Designing a minibinder against a C-type lysozyme inhibitor domain

The target is a C-type lysozyme inhibitor domain-containing protein, possibly just one domain of it, with this sequence: MKNCLMVAAALLTLSGCGLMSHSDPQQIETLHYTCGTMPLTVKLDNPQQQVSLILDGKPLTLKQQVAASGTRYSDGNYVFWSKGDGAFIERNDKIIIDDCQLQSGR

Its binding site spans strands and neighbouring loops. The starting design, a helical minibinder of 94 residues, has this sequence: SLLVLKQLIESLMHEIRHLARKDEKGKHEKERERVLAKAKRTAKTSDSAEELKAAIRALIKFKRKLAEYVYPNKNNPDYQSIMSDLDKVENYLN

Structure prediction before any mutation:
């Protein structure tokens, strides 16, 4: 329908399709990462296309943005970027946390 | 739209910085800095779709080169994923 939005939809494949999946298509998920030795808990809000996390005691709410690869969330200063089971965090255009891995189970 | 093209430039620049952390000896550091600086200027100053697309193509070309250096085994799933995503962006530009 709208030409300009098709690219974002195609790149994101936002498929809340009701298919059997390995994860709950629910609206809010709690994701547990380990970044090196640091645990990181990320709350994913798919309907609002945002994530919430606490970093160094600072609560962050990051909104999804267009990305060429993976899924990028930002508030203009911080970026949480995930692709598959991996993720990293930037602050002011510098990577401050790398090699985050999504933990299956607990 | 011009906004989407500028957003793709920013995304590719961040993706290149992330991939470059695996270039531990810094073999491509000077070329990376030059390519990123030019793309940043273009995204900030241009309202031409053709100039923005050219910037995106330059970033794609550099990211492919960096990925080939970082991942010598082309069967590596990370290498294949990078190349597949870059193909999708390139197709969008056409």
């Amino acid at each position: 329908m709208k030409n300009c939005l098709m690219v974002a939809a195609a790149l994101l494949t936002l498929s809340g399709c009701g298919l059997m999946s390995h994860s709950d298509p629910q609206q809010i998920e709690t994701l547990h990462y380990t970044c090196g030795t640091m645990p990181l808990t990320v709350k994913l809000d798919n309907p609002q296309q945002q994530v919430s996390l606490i970093l160094d005691g600072k609560p962050l709410t990051l909104k999804q943005q267009v990305a060429a690869s993976g899924t990028r969330y930002s508030d203009g200063n911080y970026v949480f970027w995930s692709k598959g089971d991996g993720a990293f965090i930037e602050r002011n255009d510098k990577i401050i946390i790398d090699d985050c891995q999504l933990q299956s189970g607990r | 739209s011009l906004l989407v093209l500028k957003q793709l430039i920013e995304s590719l620049m961040h993706e290149i910085r992330h991939l470059a952390r695996k270039d531990e000896k810094g073999k491509h550091e000077k070329e990376r800095e030059r390519v990123l600086a030019k793309a940043k200027r273009t995204a900030k100053t241009s309202d031409s779709a053709e100039e923005l697309k050219a910037a995106i193509r330059a970033l794609i070309k550099f990211k492919r080169k960096l990925a080939e250096y970082v991942y010598p085994n082309k069967n590596n799933p990370d290498y294949q994923s990078i190349m597949s995503d870059l193909d999708k962006v390139e197709n969008y530009l056409n």

The target's strands contribute Arg72, Val79, Trp81, Lys83, Phe88, Glu90 and Ile95 to the site, while its loops supply Asp93, Asp98 and the stretch from Gln65 to Ser69. All structures and outcomes here are model predictions, and none comes from an experiment. Each variant is built on and compared with the incumbent, the best design so far.

Problem: What does V89I, in the binder's helix 4, do?

Solution: The modelled interface deteriorates. Binder Val89 rests against target Ala68, and isoleucine adds a carbon that may crowd this contact. The variant has no reliable pose, so crowding is only an inference.

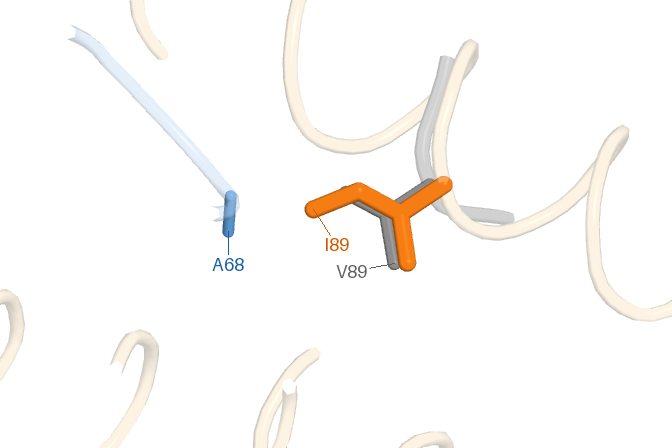
V89I beside target Ala68, with the old side chain gray, the new one orange and the target blue. Dashes in these pictures mark polar contacts in a single prediction; the text follows the consensus of the predictions, so the two can differ.

Problem: How does L8D, in helix 1, fare?

Solution: It comes out far behind in the prediction. Binder Leu8 lies against target Val66 and Ala68, whereas the aspartate variant cannot be placed with confidence. Burying a charge against these nonpolar residues probably costs hydration and returns little.

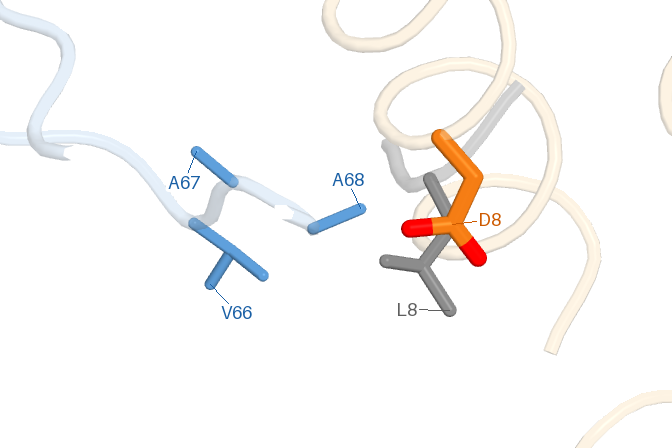
L8D with target Val66, Ala67 and Ala68.

Problem: What follows from H18I in helix 1 together with D85N in helix 4?

Solution: The pair is expected to reduce affinity sharply. Binder His18 touches target Phe88 and Ile95 and hydrogen-bonds to Asp98. Binder Asp85 hydrogen-bonds to target Ser69 and forms a salt bridge with Lys83. Isoleucine lacks the polar ring and asparagine the charge, but the new pose is uncertain and either could be responsible.

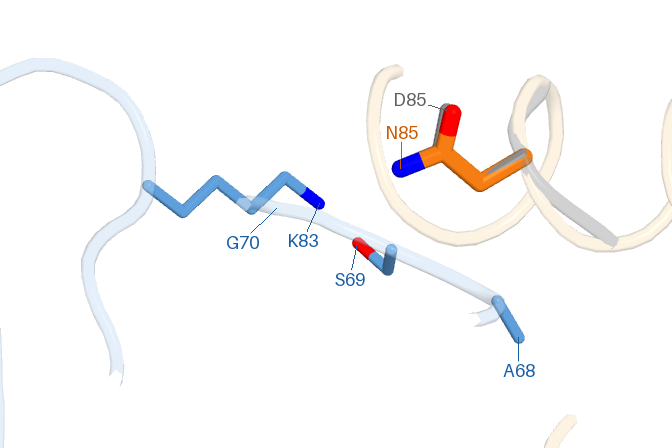
D85N laid onto the earlier pose, with target Ala68, Ser69, Gly70 and Lys83.

Problem: What about V4R with E15H, both in helix 1?

Solution: The modelled interface deteriorates greatly, leaving no dependable pose. Binder Val4 has no steady target contact here, while Glu15 lies against target Ala68, Ser69 and Trp81 and hydrogen-bonds to the backbone of the first two. Histidine may fail to reproduce that grip, though the arginine could also contribute.

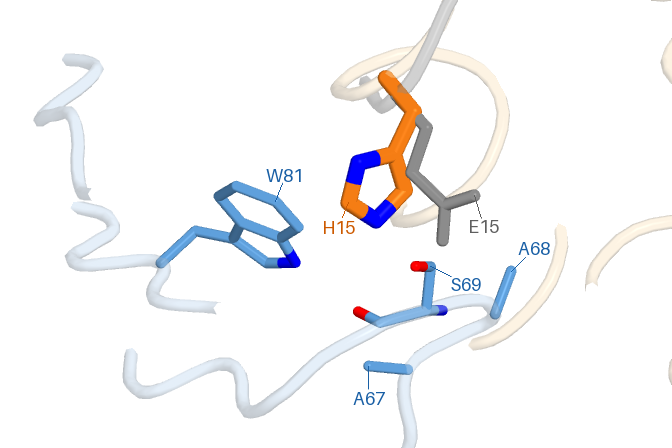
E15H with target Ala67, Ala68, Ser69 and Trp81.

Problem: How does the design respond to S81Y in helix 4?

Solution: It falls far behind in the prediction. Binder Ser81 hydrogen-bonds to target Lys83. Tyrosine also has a hydroxyl, but holds it beyond a bulky ring that presumably does not fit. Its own contacts remain unresolved.

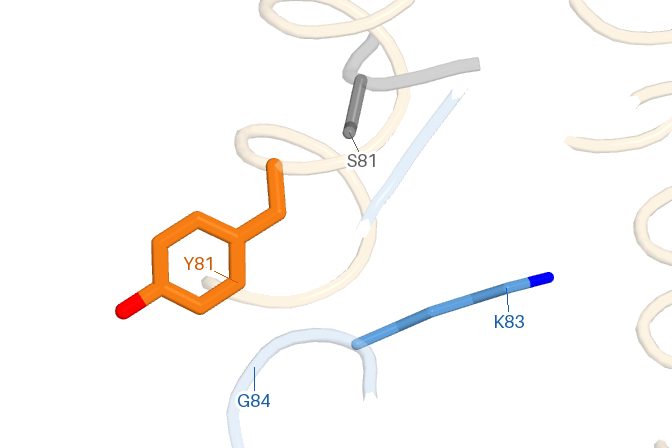
S81Y near target Lys83 and Gly84.

Problem: What happens when helix 1 takes S11W and H14V?

Solution: A large loss of affinity is expected, and no clear pose emerges. Binder Ser11 nestles against target Ala67 and Trp81 and hydrogen-bonds to the Ala68 backbone. Binder His14 touches target Trp81 and Asp93 and hydrogen-bonds to Glu90. Tryptophan may overfill the first site, and valine's side chain cannot hydrogen-bond at the second; their effects are not separated.

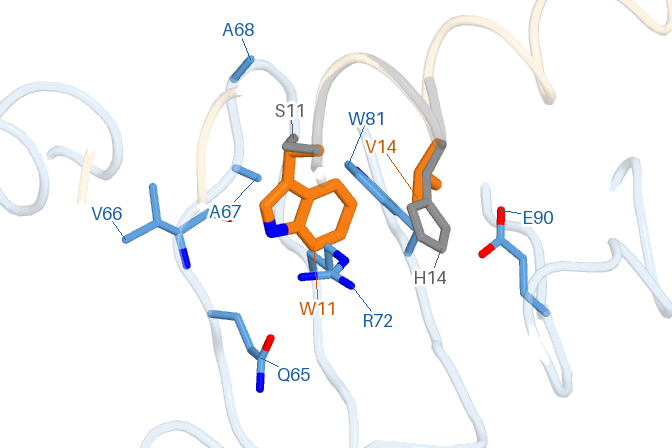
S11W and H14V laid onto the earlier pose, with target residues including Ala67, Ala68, Trp81 and Glu90.

Problem: What does D85A do on its own in helix 4?

Solution: This variant comes out behind in the prediction, with its placement uncertain. Alanine removes the carboxylate that binder Asp85 presents to target Ser69 and Lys83. As a single substitution, it suggests that these polar contacts are useful.

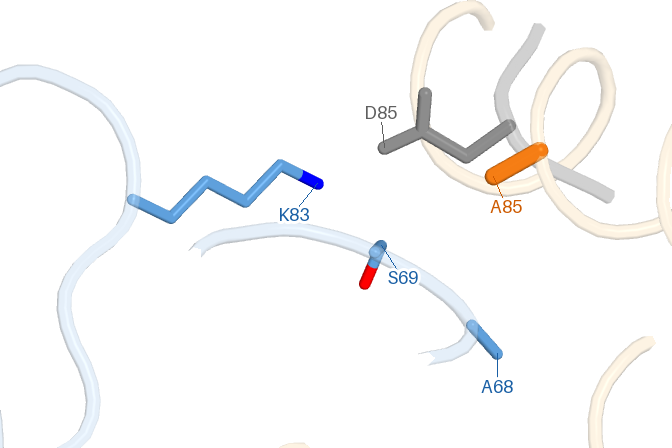
D85A with target Ala68, Ser69 and Lys83.

Problem: How does Y92W, further along helix 4, compare?

Solution: The modelled interface deteriorates. Neither binder Tyr92 nor the larger tryptophan keeps a steady contact with the target, so the contacts do not explain the loss.

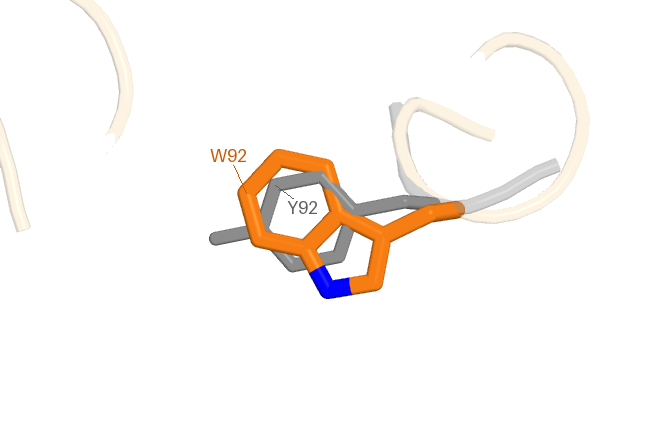
Y92W, with the old binder laid onto the new pose and no target residue close enough to draw.

Problem: What comes of V4F in helix 1 plus D85E in helix 4?

Solution: Predicted affinity drops steeply, and the pose is unresolved. Glutamate keeps the charge of binder Asp85, but its extra length may misalign it with target Ser69 and Lys83. Phenylalanine adds bulk where binder Val4 has no steady partner, and could share the blame.

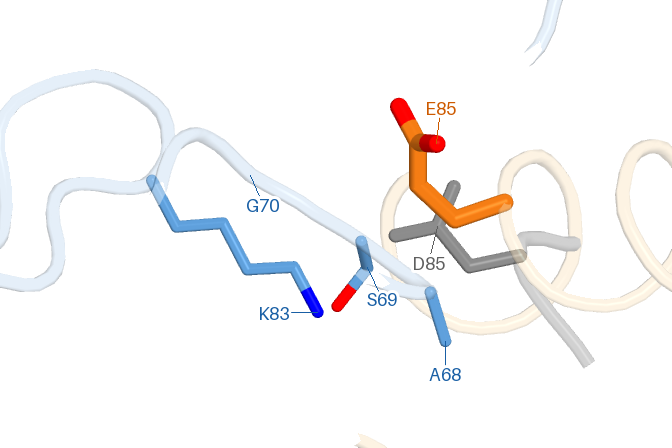
D85E with target Ala68, Ser69, Gly70 and Lys83.

Problem: What is the effect of E15D and R21E in helix 1?

Solution: The pair comes out behind in the prediction, without a trustworthy pose. Aspartate may be too short to reach the backbone of target Ala68 and Ser69. Binder Arg21 lies against target Ile95 and pairs with Asp98, which a glutamate could repel. Either change might account for the result.

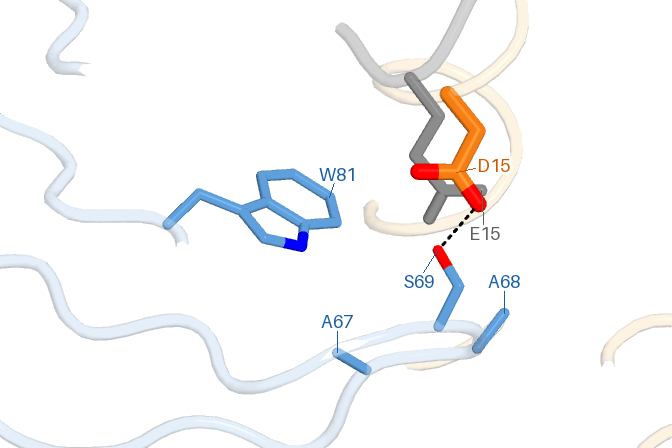
E15D with target Ala67, Ala68, Ser69 and Trp81.

Problem: What does E24P, in a binder loop, do?

Solution: The modelled interface improves, and this variant becomes the incumbent. Neither binder Glu24 nor the proline steadily touches the target, so direct contacts offer no explanation. Proline restricts the backbone and may steady the loop after helix 1.

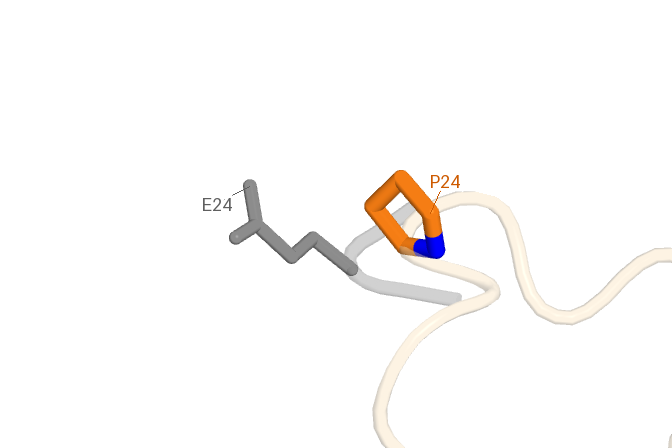
E24P, with no target residue close enough to draw.

Problem: How does H14W, in helix 1, fare?

Solution: It is expected to reduce affinity greatly. In the incumbent, binder His14 touches target Trp81 and hydrogen-bonds to Glu90 and Asp93. Tryptophan is probably too large for this partly polar spot, although no reliable pose confirms it.

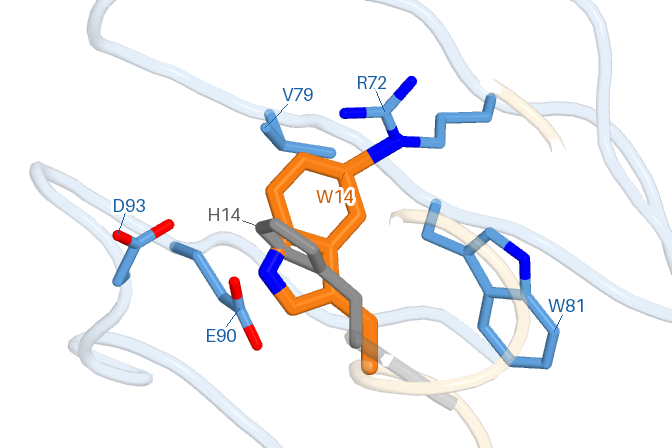
H14W with target Arg72, Val79, Trp81, Glu90 and Asp93.

Problem: What if helix 1 carries E15Y with R21E?

Solution: The modelled interface deteriorates severely, and the binder's position is uncertain. Tyrosine replaces the carboxylate that holds the backbone of target Ala68 and Ser69, while glutamate reverses the charge facing target Asp98. Both are plausible causes, and neither is isolated.

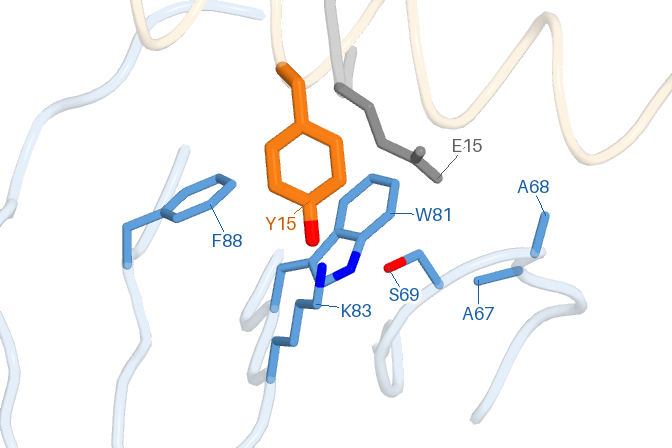
E15Y with target residues including Ala68, Ser69, Trp81 and Phe88.

Problem: What follows from N73D in a binder loop together with Q80L in helix 4?

Solution: The variant comes out far ahead in the prediction and becomes the incumbent. Neither position steadily contacts the target before or after, but helix 1's contacts change. Binder Gln7 gains a hydrogen bond to the backbone of target Val66. Binder Ser11 and His14 trade packing against target Trp81 for Arg72, and the histidine loses its hydrogen bond to target Asp93. An indirect effect through the binder's fold is plausible, with neither substitution credited alone.

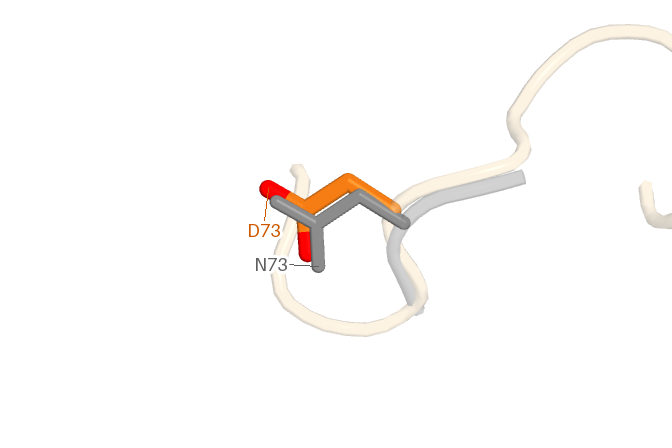
N73D, with the old binder laid onto the new pose and no target residue close enough to draw.

Problem: How does the design respond to H14S in helix 1?

Solution: The substitution is expected to enhance affinity and is carried forward. Binder His14 lies against target Arg72, Val79, Phe88 and Glu90. Serine keeps the Phe88 contact and the hydrogen bond to Glu90, and adds one to Arg72. A small hydroxyl seems well suited to these oppositely charged target neighbours.

Elsewhere, binder Gln7 gains contact with target Gln65 but loses a backbone hydrogen bond to Arg72, which binder Ser11 also stops touching. Binder Glu15 gains packing against target Ala68 and exchanges packing against Ser69 for a hydrogen bond.

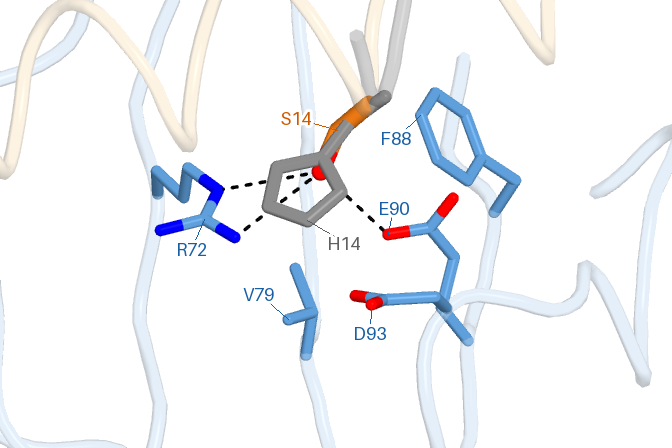
H14S with target Arg72, Val79, Phe88, Glu90 and Asp93.

Problem: What does R21M do in helix 1?

Solution: The prediction is about level, so the incumbent stays. Methionine keeps the contact with target Ile95 but gives up the salt bridge to Asp98, while binder Arg17 now also touches target Ile95. The salt bridge appears dispensable, perhaps because packing compensates.

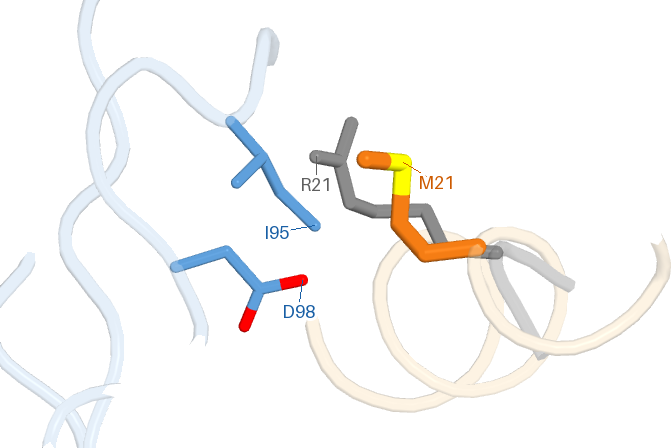
R21M with target Ile95 and Asp98.

Problem: What about Q7T in helix 1 with N94Q at the binder's end?

Solution: The modelled interface holds roughly steady, and neither substitution is kept. Threonine still touches target Gln65 and Val66 but lacks the hydrogen bond to the Val66 backbone, suggesting that this bond is not essential. Binder position 94 has no steady target contact in either form.

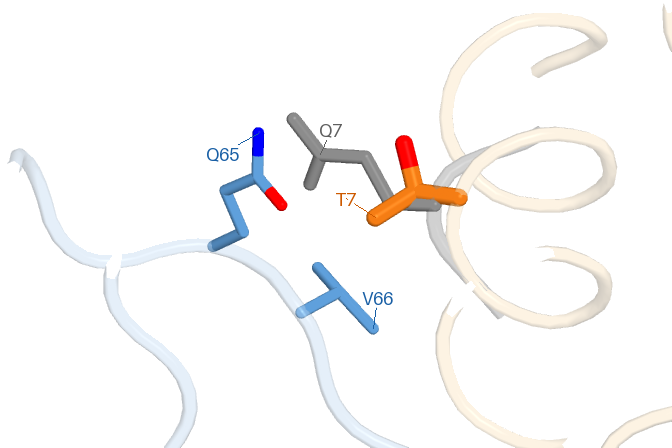
Q7T with target Gln65 and Val66.

Problem: How does N91R, in helix 4, compare?

Solution: Expected affinity is essentially unchanged, and the incumbent remains. Neither binder Asn91 nor the arginine makes a lasting target contact, which fits the lack of effect.

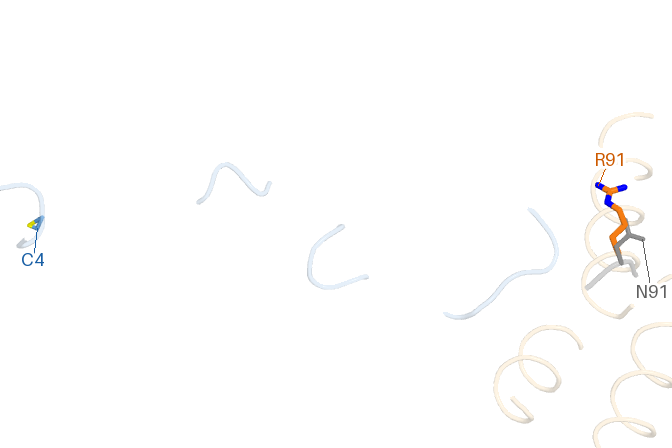
N91R with target Cys4.

Problem: What comes of S14K in helix 1 plus Y92V in helix 4?

Solution: The pair comes out far behind in the prediction. Binder Ser14's contacts give way to a lysine that touches target Trp81 and forms salt bridges with Glu90 and Asp93, but sits close to the like charge of Arg72. Binder position 92 still has no steady target contact.

The pose also shifts. Binder Glu15 and Asp85 gain contacts around target Ala68 and Ser69, while binder Val4 and Gln7 lose some around target Gln65 and Val66. Repulsion and displacement may outweigh the new salt bridges, though Y92V could contribute too.

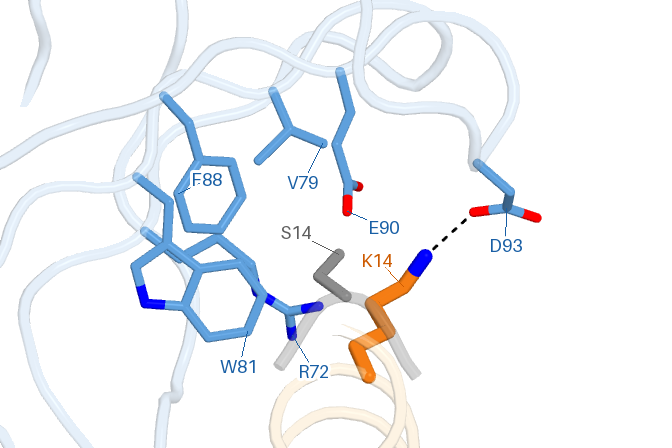
S14K with target Arg72, Val79, Trp81, Phe88, Glu90 and Asp93.

The best design overall carries H14S, E24P, N73D and Q80L. It comes out far ahead of the start in the prediction, with a confidently modelled interface. Its sequence is: SLLVLKQLIESLMSEIRHLARKDPKGKHEKERERVLAKAKRTAKTSDSAEELKAAIRALIKFKRKLAEYVYPDKNNPDYLSIMSDLDKVENYLN

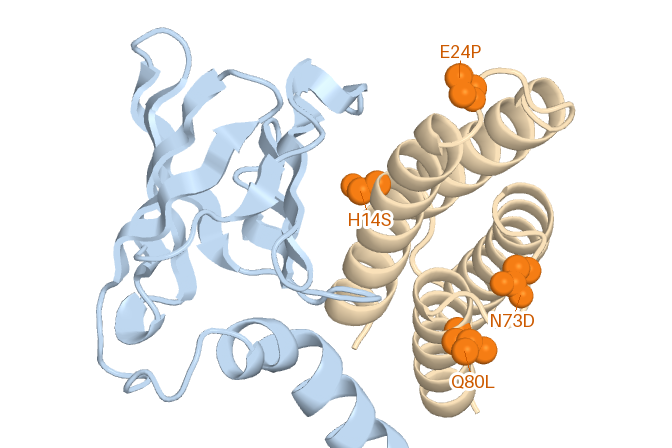
The final complex, with the target pale blue, the binder pale orange and side chains that differ from the start as orange spheres.

Against this target, the predictions favor an interface carried by helix 1 and supported by helix 4. Nonpolar binder residues Val4, Leu8, Leu12 and Val89 cover the patch formed by target Val66 and Ala68, while binder Gln7, Ser11 and Glu15 hydrogen-bond to that loop's backbone. At binder position 14, a small serine linking target Arg72 and Glu90 does best among the residues tried.

Further along, binder His18 meets target Phe88, Ile95 and Asp98, and binder Arg17 and Lys40 pair with target Asp93. Binder position 21 accepts arginine or methionine against target Ile95. Target Lys83 is best served by the short polar side chains of binder Ser81 and Asp85. Away from the interface, the predictions favor binder Pro24 and the combination of Asp73 with Leu80.

On the binder, they disfavor aspartate at position 8, extra bulk at 14, 81, 89 or 92, and removal of the carboxylate at 85. Replacing Ser11, Glu15 or His18, or placing lysine at 14 or glutamate at 21, also looks unfavorable, though that evidence comes only from paired substitutions.